A proline in a surface loop is the landmark of this binding site on a bacterial protein annotated as an addiction module antitoxin. Leucines and valines form a nonpolar patch beside it, and charged side chains, many of them arginines, lie around the edges.

The target sequence is: MAWKIDYTDTALKQLRGLDKPVARRILDYLDGRVAGSGDPRSAGKALTGPLGGLWRYRVGDYRVVCDIQEGVMRVLVVQIGNRRELYR

The binder is a nanobody, which starts as: QVQLQESGGGLVQPGGSLRLSCAASGFIDEDSVIYWVRQAPEKGLEWVSTIEWGDGSAYYKDSVKGRFTVSRDNAKNTLYLQMNSLKPEDAAQYYCARYDLDDDGDAYRGQGTQVTVSS

Co-folded model of the target and the binder:
Amino acid sequence: MAWKIDYTDTALKQLRGLDKPVARRILDYLDGRVAGSGDPRSAGKALTGPLGGLWRYRVGDYRVVCDIQEGVMRVLVVQIGNRRELYR
Amino acid sequence: QVQLQESGGGLVQPGGSLRLSCAASGFIDEDSVIYWVRQAPEKGLEWVSTIEWGDGSAYYKDSVKGRFTVSRDNAKNTLYLQMNSLKPEDAAQYYCARYDLDDDGDAYRGQGTQVTVSS
Repeated sequence: MAWKIDYTDTALKQLRGLDKPVARRILDYLDGRVAGSGDPRSAGKALTGPLGGLWRYRVGDYRVVCDIQEGVMRVLVVQIGNRRELYR
Repeated sequence: QVQLQESGGGLVQPGGSLRLSCAASGFIDEDSVIYWVRQAPEKGLEWVSTIEWGDGSAYYKDSVKGRFTVSRDNAKNTLYLQMNSLKPEDAAQYYCARYDLDDDGDAYRGQGTQVTVSS
């Protein structure tokens, strides 16, 4: 019932690099839709290939990559970023 | 196309050390996140550490924290995973991988490198 959202140092750095309203939207999504829902897998999708077992949420143009740890009811945010248009 | 190639695996005794390499061919953006991932026999893939390509900021799963260190050599376009105090449970095929935000979940990795810890 009480899922916890935790962040790696990398994810915290990425979050601090976002505009304040964007960061708030991501934090609200994770606290509400992910942790507050009681089932973190009810949104998002699994990654495939060598990163299989990680989970990904979409928040606007941003992607939030997480490690869902059922045994301890923890969602660890590993990476946050948006699509990169400059290097296409 | 960026390619990642792992090397440096081998056989060590418990308590020993190894340094793995992840050589990149091609351009990697400074804000790219590279994962070190491992797969033991009969187990799924487990990420063990991440590193941001540009500044070398790293994070470690609890199971390897304090024993593993990730670093970067800008001149060689290469990442390293220094593994100290190795345990039998660290034995696995190790890969470096990159999540591509533009492809929404695609990842790139090499063929991996085997680490064996013999008790």

Every structure and every effect on binding described here is computed, not measured. Residues are numbered sequentially along each chain, without an antibody numbering scheme.

In the starting design, the binder's L45, A97, A107 and R109 gather around that proline, P50, while its Y35, W47 and Y99 cover the nonpolar patch. Acidic residues in its three complementarity-determining loops (CDRs) pair with the target's K13, R56, R58, R63 and R84. Each candidate makes one swap in the current lead, the best design so far, and is compared with it.

With Y35T, in CDR1, computed binding goes down sharply. The tyrosine lies against the target's L51, L54 and V78 and hydrogen-bonds to Q79, whereas the threonine variant cannot be placed reliably on the target. A short, branched side chain probably cannot reach across to those residues. The starting design remains the current lead.

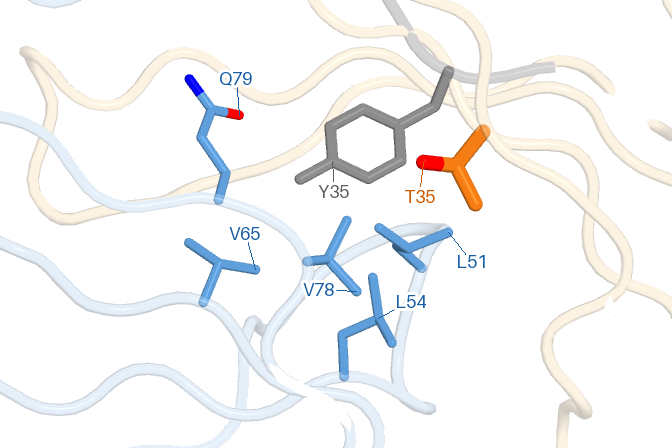
Y35T near the target's L51, L54, V78 and Q79, with the old side chain in gray, the new one in orange and target residues in blue. Here and below, any dashes link polar atoms that lie close in one sampled model; the text follows the consensus of the predictions, so the two can differ.

D102S, in CDR3, leaves predicted affinity about where it was. The aspartate rests against the target's R84 and hydrogen-bonds to its backbone; the serine touches the target's L86 instead. Either the new contact offsets the loss or neither contributes much, and the swap is not kept.

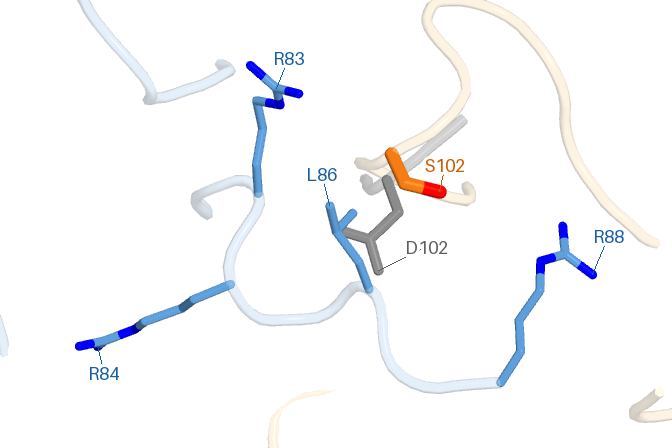
D102S beside the target's R83, R84, L86 and R88.

The candidate carrying Y99F is a poorer predicted binder. In CDR3, Y99 contacts the target's L47, L51 and V65, and with phenylalanine no dependable model of the complex emerges. Only a hydroxyl is removed, so those nonpolar contacts do not explain the result. The hydroxyl may serve a polar role or help hold the loop in shape, and the tyrosine stays.

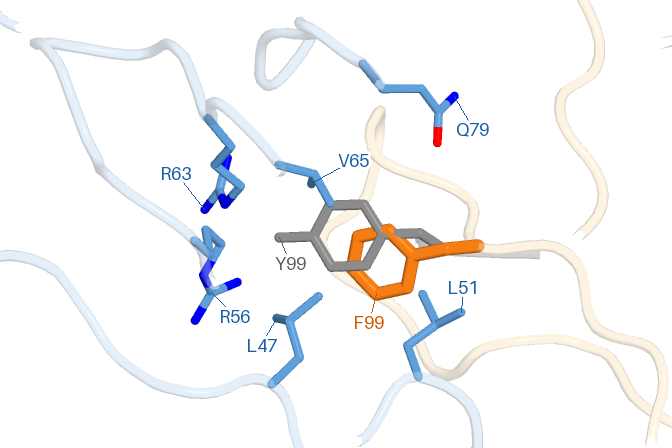
Y99F among the target's L47, L51, R56, R63 and V65.

Predicted affinity falls steeply with D29L. This CDR1 aspartate forms a salt bridge with the target's R84 and sits against Y87, while the leucine variant has no well-defined bound position. Leucine is similarly branched but uncharged, which suggests that the charge pairing matters in this design. D29 is retained.

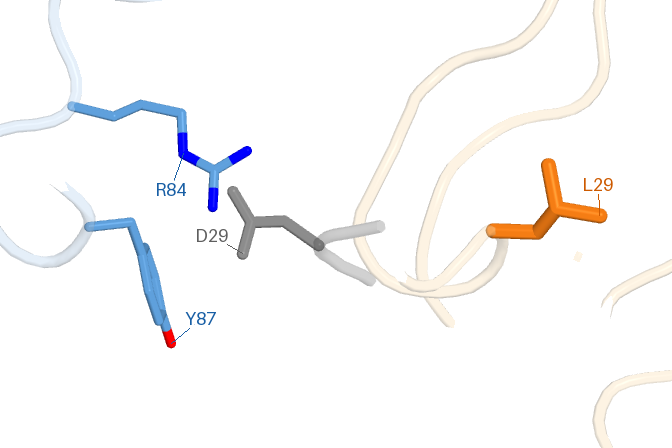
D29L, laid onto the earlier design's pose, with the target's R84 and Y87.

Y35Q makes the modelled interaction much weaker. The tyrosine's contacts with the target's L51, L54, V78 and Q79 give way to an uncertain docking. Glutamine could in principle still form a hydrogen bond, but its flexible, polar side chain is probably a poor substitute for a flat ring against leucine and valine. The swap is discarded.

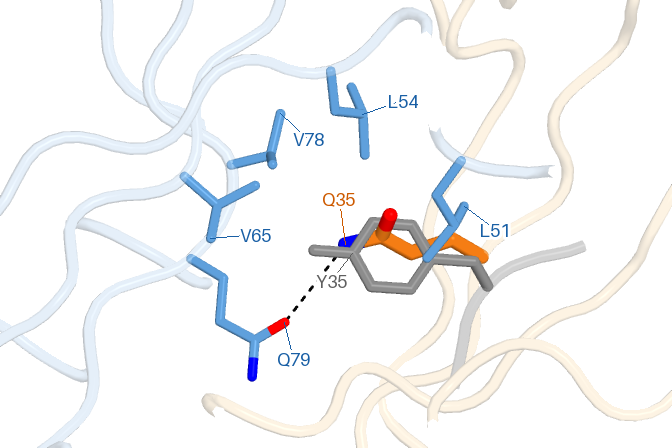
Y35Q with the target's L51, L54, V78 and Q79.

Y35R gives a far poorer predicted binder, and its placement on the target is unresolved. Arginine has the length to span the tyrosine's space, but it would bring a positive charge to the target's nonpolar L51, L54 and V78. Burying a charge without a partner is costly, a likely reason for this result. The current lead is unchanged.

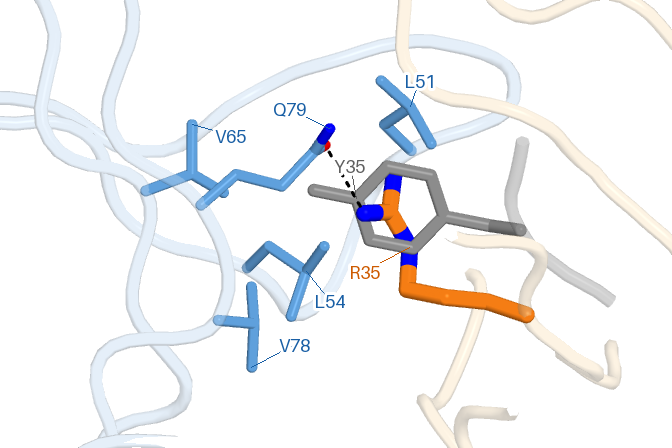
Y35R and the target patch of L51, L54, V65 and V78.

With Y59L, in CDR2, the modelled interaction weakens greatly. The tyrosine leans on the target's T8 and L76, and the leucine variant yields no trustworthy arrangement of the two chains. This part of the target is partly polar, so a purely aliphatic side chain may match it poorly in shape or chemistry. Leucine is not carried forward.

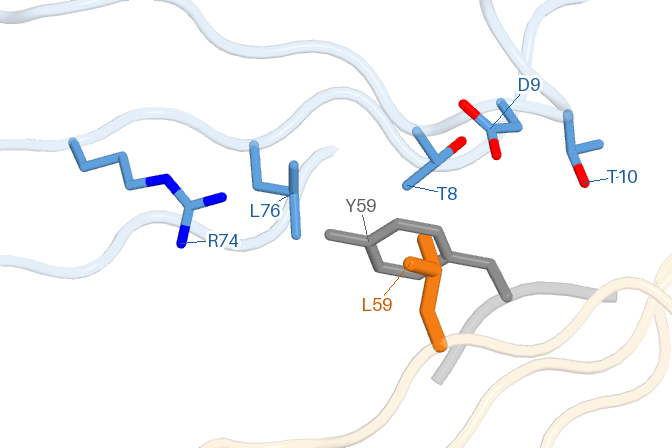
Y59L near the target's T8, D9, T10 and L76.

Computed binding holds roughly steady with Y35F. Phenylalanine keeps the contacts with the target's L51, L54 and V78 and still touches Q79, though the hydrogen bond is gone. Elsewhere, the binder's Y95 meets the target's P50 as A97 leaves it, binder D102 gains a backbone hydrogen bond with target R83, and binder W47 loses its hydrogen bond to target D67. The ring therefore seems to matter more than the hydroxyl at position 35, although the same swap is unfavorable at 99. With no clear gain, the current lead keeps Y35.

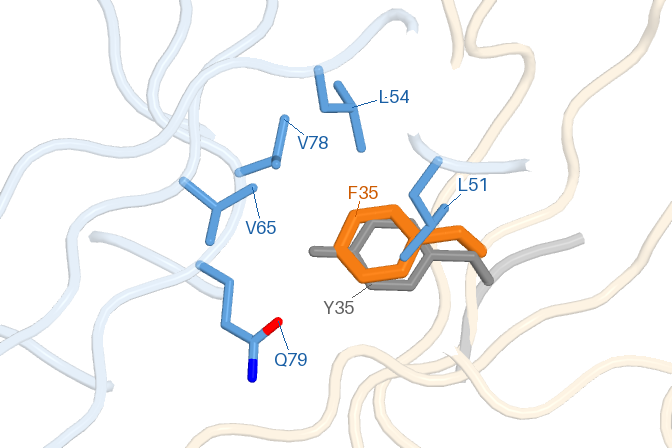
Y35F alongside the target's L51, L54, V78 and Q79.

Predicted affinity rises sharply with L101F, in CDR3. Leucine contacts the target's R63 and G81; phenylalanine keeps both and extends to Q79, I80 and N82. Glycine has no side chain, so the strand around G81 plausibly offers an open surface on which a broad ring can lie, and arginine is often a good neighbor for an aromatic group. This candidate becomes the current lead.

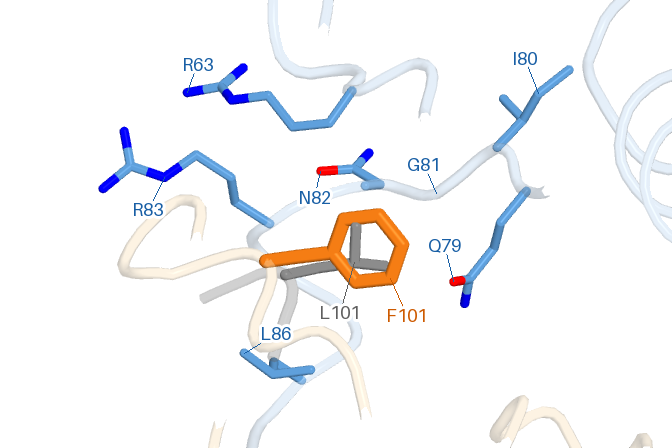
L101F with the target's R63, Q79, I80, G81 and N82.

E52S, made on top of L101F, has little effect on the modelled interaction. In the current lead, this CDR2 glutamate touches and hydrogen-bonds to the target's T10 and forms a salt bridge with K13. Serine only grazes T10. Exposed polar contacts often gain little over contacts with water, and the binder's D55 also pairs with K13, either of which could explain the tolerance. E52 stays.

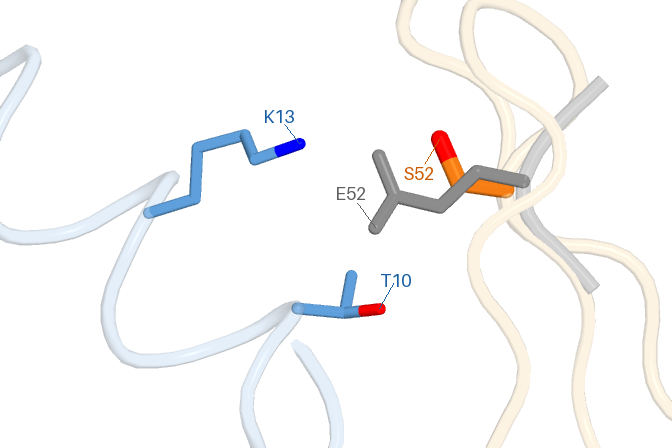
E52S next to the target's T10 and K13.

Y35W sends computed binding far down. Where tyrosine fits against the target's L51, L54 and V78 and bonds to Q79, tryptophan leaves the complex without a reliable geometry. Its fused rings are probably too bulky. Taken together, the swaps at this position point to a need for a single six-membered aromatic ring, and the tyrosine remains.

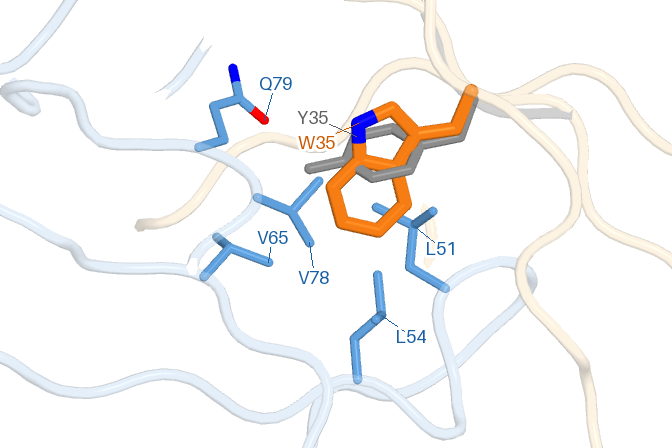
Y35W, superimposed on the earlier design's pose, with the target's L51, L54, V78 and Q79.

The candidate with Y59N is a far better predicted binder. Asparagine keeps the tyrosine's contact with the target's T8 and gives up L76, but it forms hydrogen bonds to the backbone of D9 and T10 and to the T10 side chain. An amide can both donate and accept hydrogen bonds, which probably suits the start of this helix, where backbone groups lack partners. Leucine can do neither.

Other contacts shift too and may contribute. The binder's D62 gains a salt bridge with target R74, and its Y35 settles against target Q79, while the binder's W47 loses the hydrogen bond to target D67 and its A97 parts from target P50. The current lead now carries Y59N/L101F.

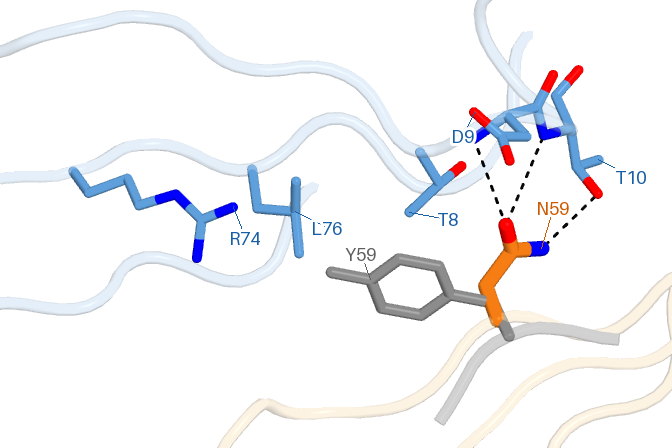
Y59N beside the target's T8, D9, T10, R74 and L76.

With S57W, in CDR2, predicted affinity falls a long way. Serine only brushes the target's T10 and K13, whereas tryptophan presses against D9 and K13, and the binder's Y35 loses its packing against target Q79. A large ring between charged residues may hinder their hydration or nudge the binder out of position. Added contact is not necessarily favorable contact, and the serine is kept.

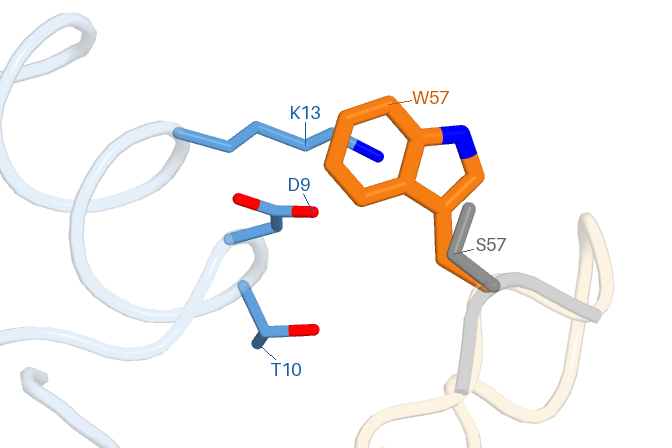
S57W near the target's D9, T10 and K13.

N59T makes the modelled interaction weaker. Threonine still touches the target's T8 but makes none of asparagine's hydrogen bonds to D9 and T10. Being small and polar is apparently not enough, and the reach and geometry of the amide seem to count. N59 stays in the current lead.

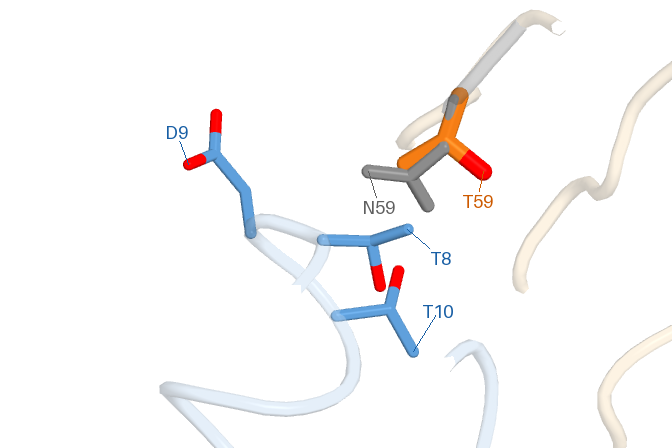
N59T with the target's T8, D9 and T10.

D102N is neither a clearly better nor a clearly poorer predicted binder. In the current lead, the aspartate forms a salt bridge with the target's R84; asparagine lies against the target's L86 instead, as serine does. Both neutral replacements are tolerated, suggesting that this charge is dispensable, but the swap offers no advantage and is not adopted.

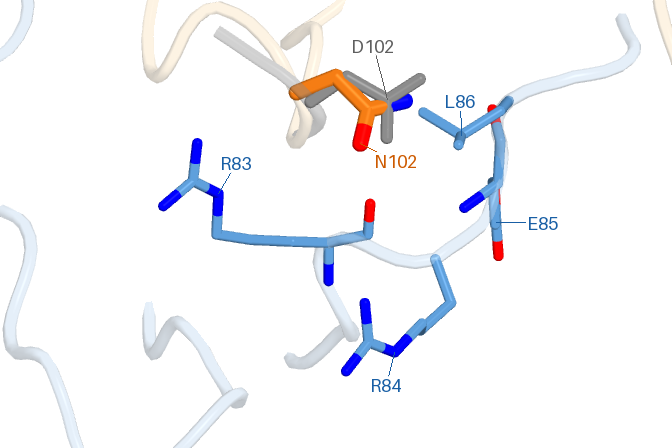
D102N beside the target's R83, R84, E85 and L86.

Computed binding is essentially unchanged by D106S, in CDR3. The aspartate makes only glancing contact with the target's T48, while serine sits against P50 and L51. So small a side chain may bury too little of that nonpolar surface to matter, and the aspartate is kept.

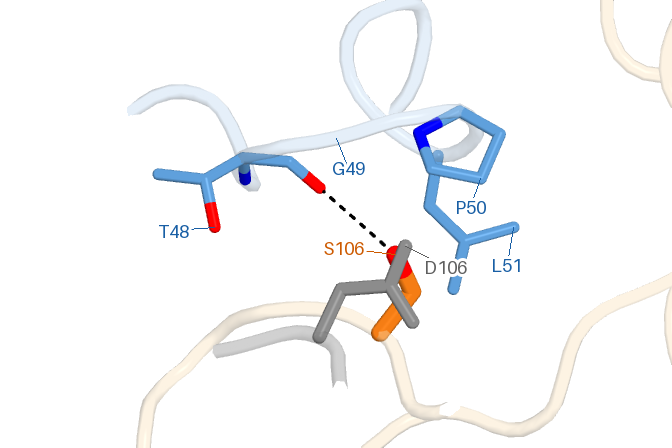
D106S at the target loop of T48, G49, P50 and L51.

The best design overall is Y59N/L101F, a far better predicted binder than the start, with a confidently modelled interface. Its sequence is: QVQLQESGGGLVQPGGSLRLSCAASGFIDEDSVIYWVRQAPEKGLEWVSTIEWGDGSANYKDSVKGRFTVSRDNAKNTLYLQMNSLKPEDAAQYYCARYDFDDDGDAYRGQGTQVTVSS

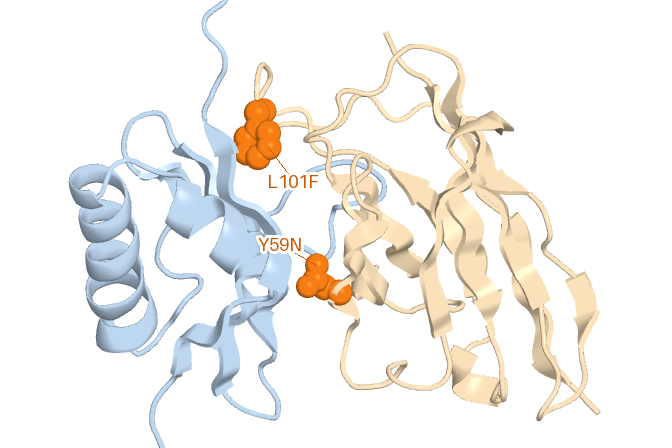
The whole final complex, with the target in pale blue, the binder in pale orange and the changed side chains, N59 and F101, as orange spheres.

Against this target, the predictions favor a core of well-fitted aromatic rings with precise polar contacts at its edge. Binder position 35 calls for tyrosine or phenylalanine against the target's L51, L54 and V78, and position 99 prefers tyrosine to phenylalanine. Position 101 does best with phenylalanine along the target strand from Q79 to N82, and position 59 with asparagine bonding to the target's D9 and T10. The binder's L45, W47 and D104 also contact the target, although no swap tests their worth. Its D29 is best left in place given the result with leucine, even though D102 is the partner of target R84 in the final model.

Binder positions 52, 102 and 106 tolerate the small neutral residues tried, with no predicted gain. The swaps to avoid are short, flexible polar, charged or oversized side chains at 35, removal of the hydroxyl at 99, leucine or threonine at 59, and tryptophan at 57.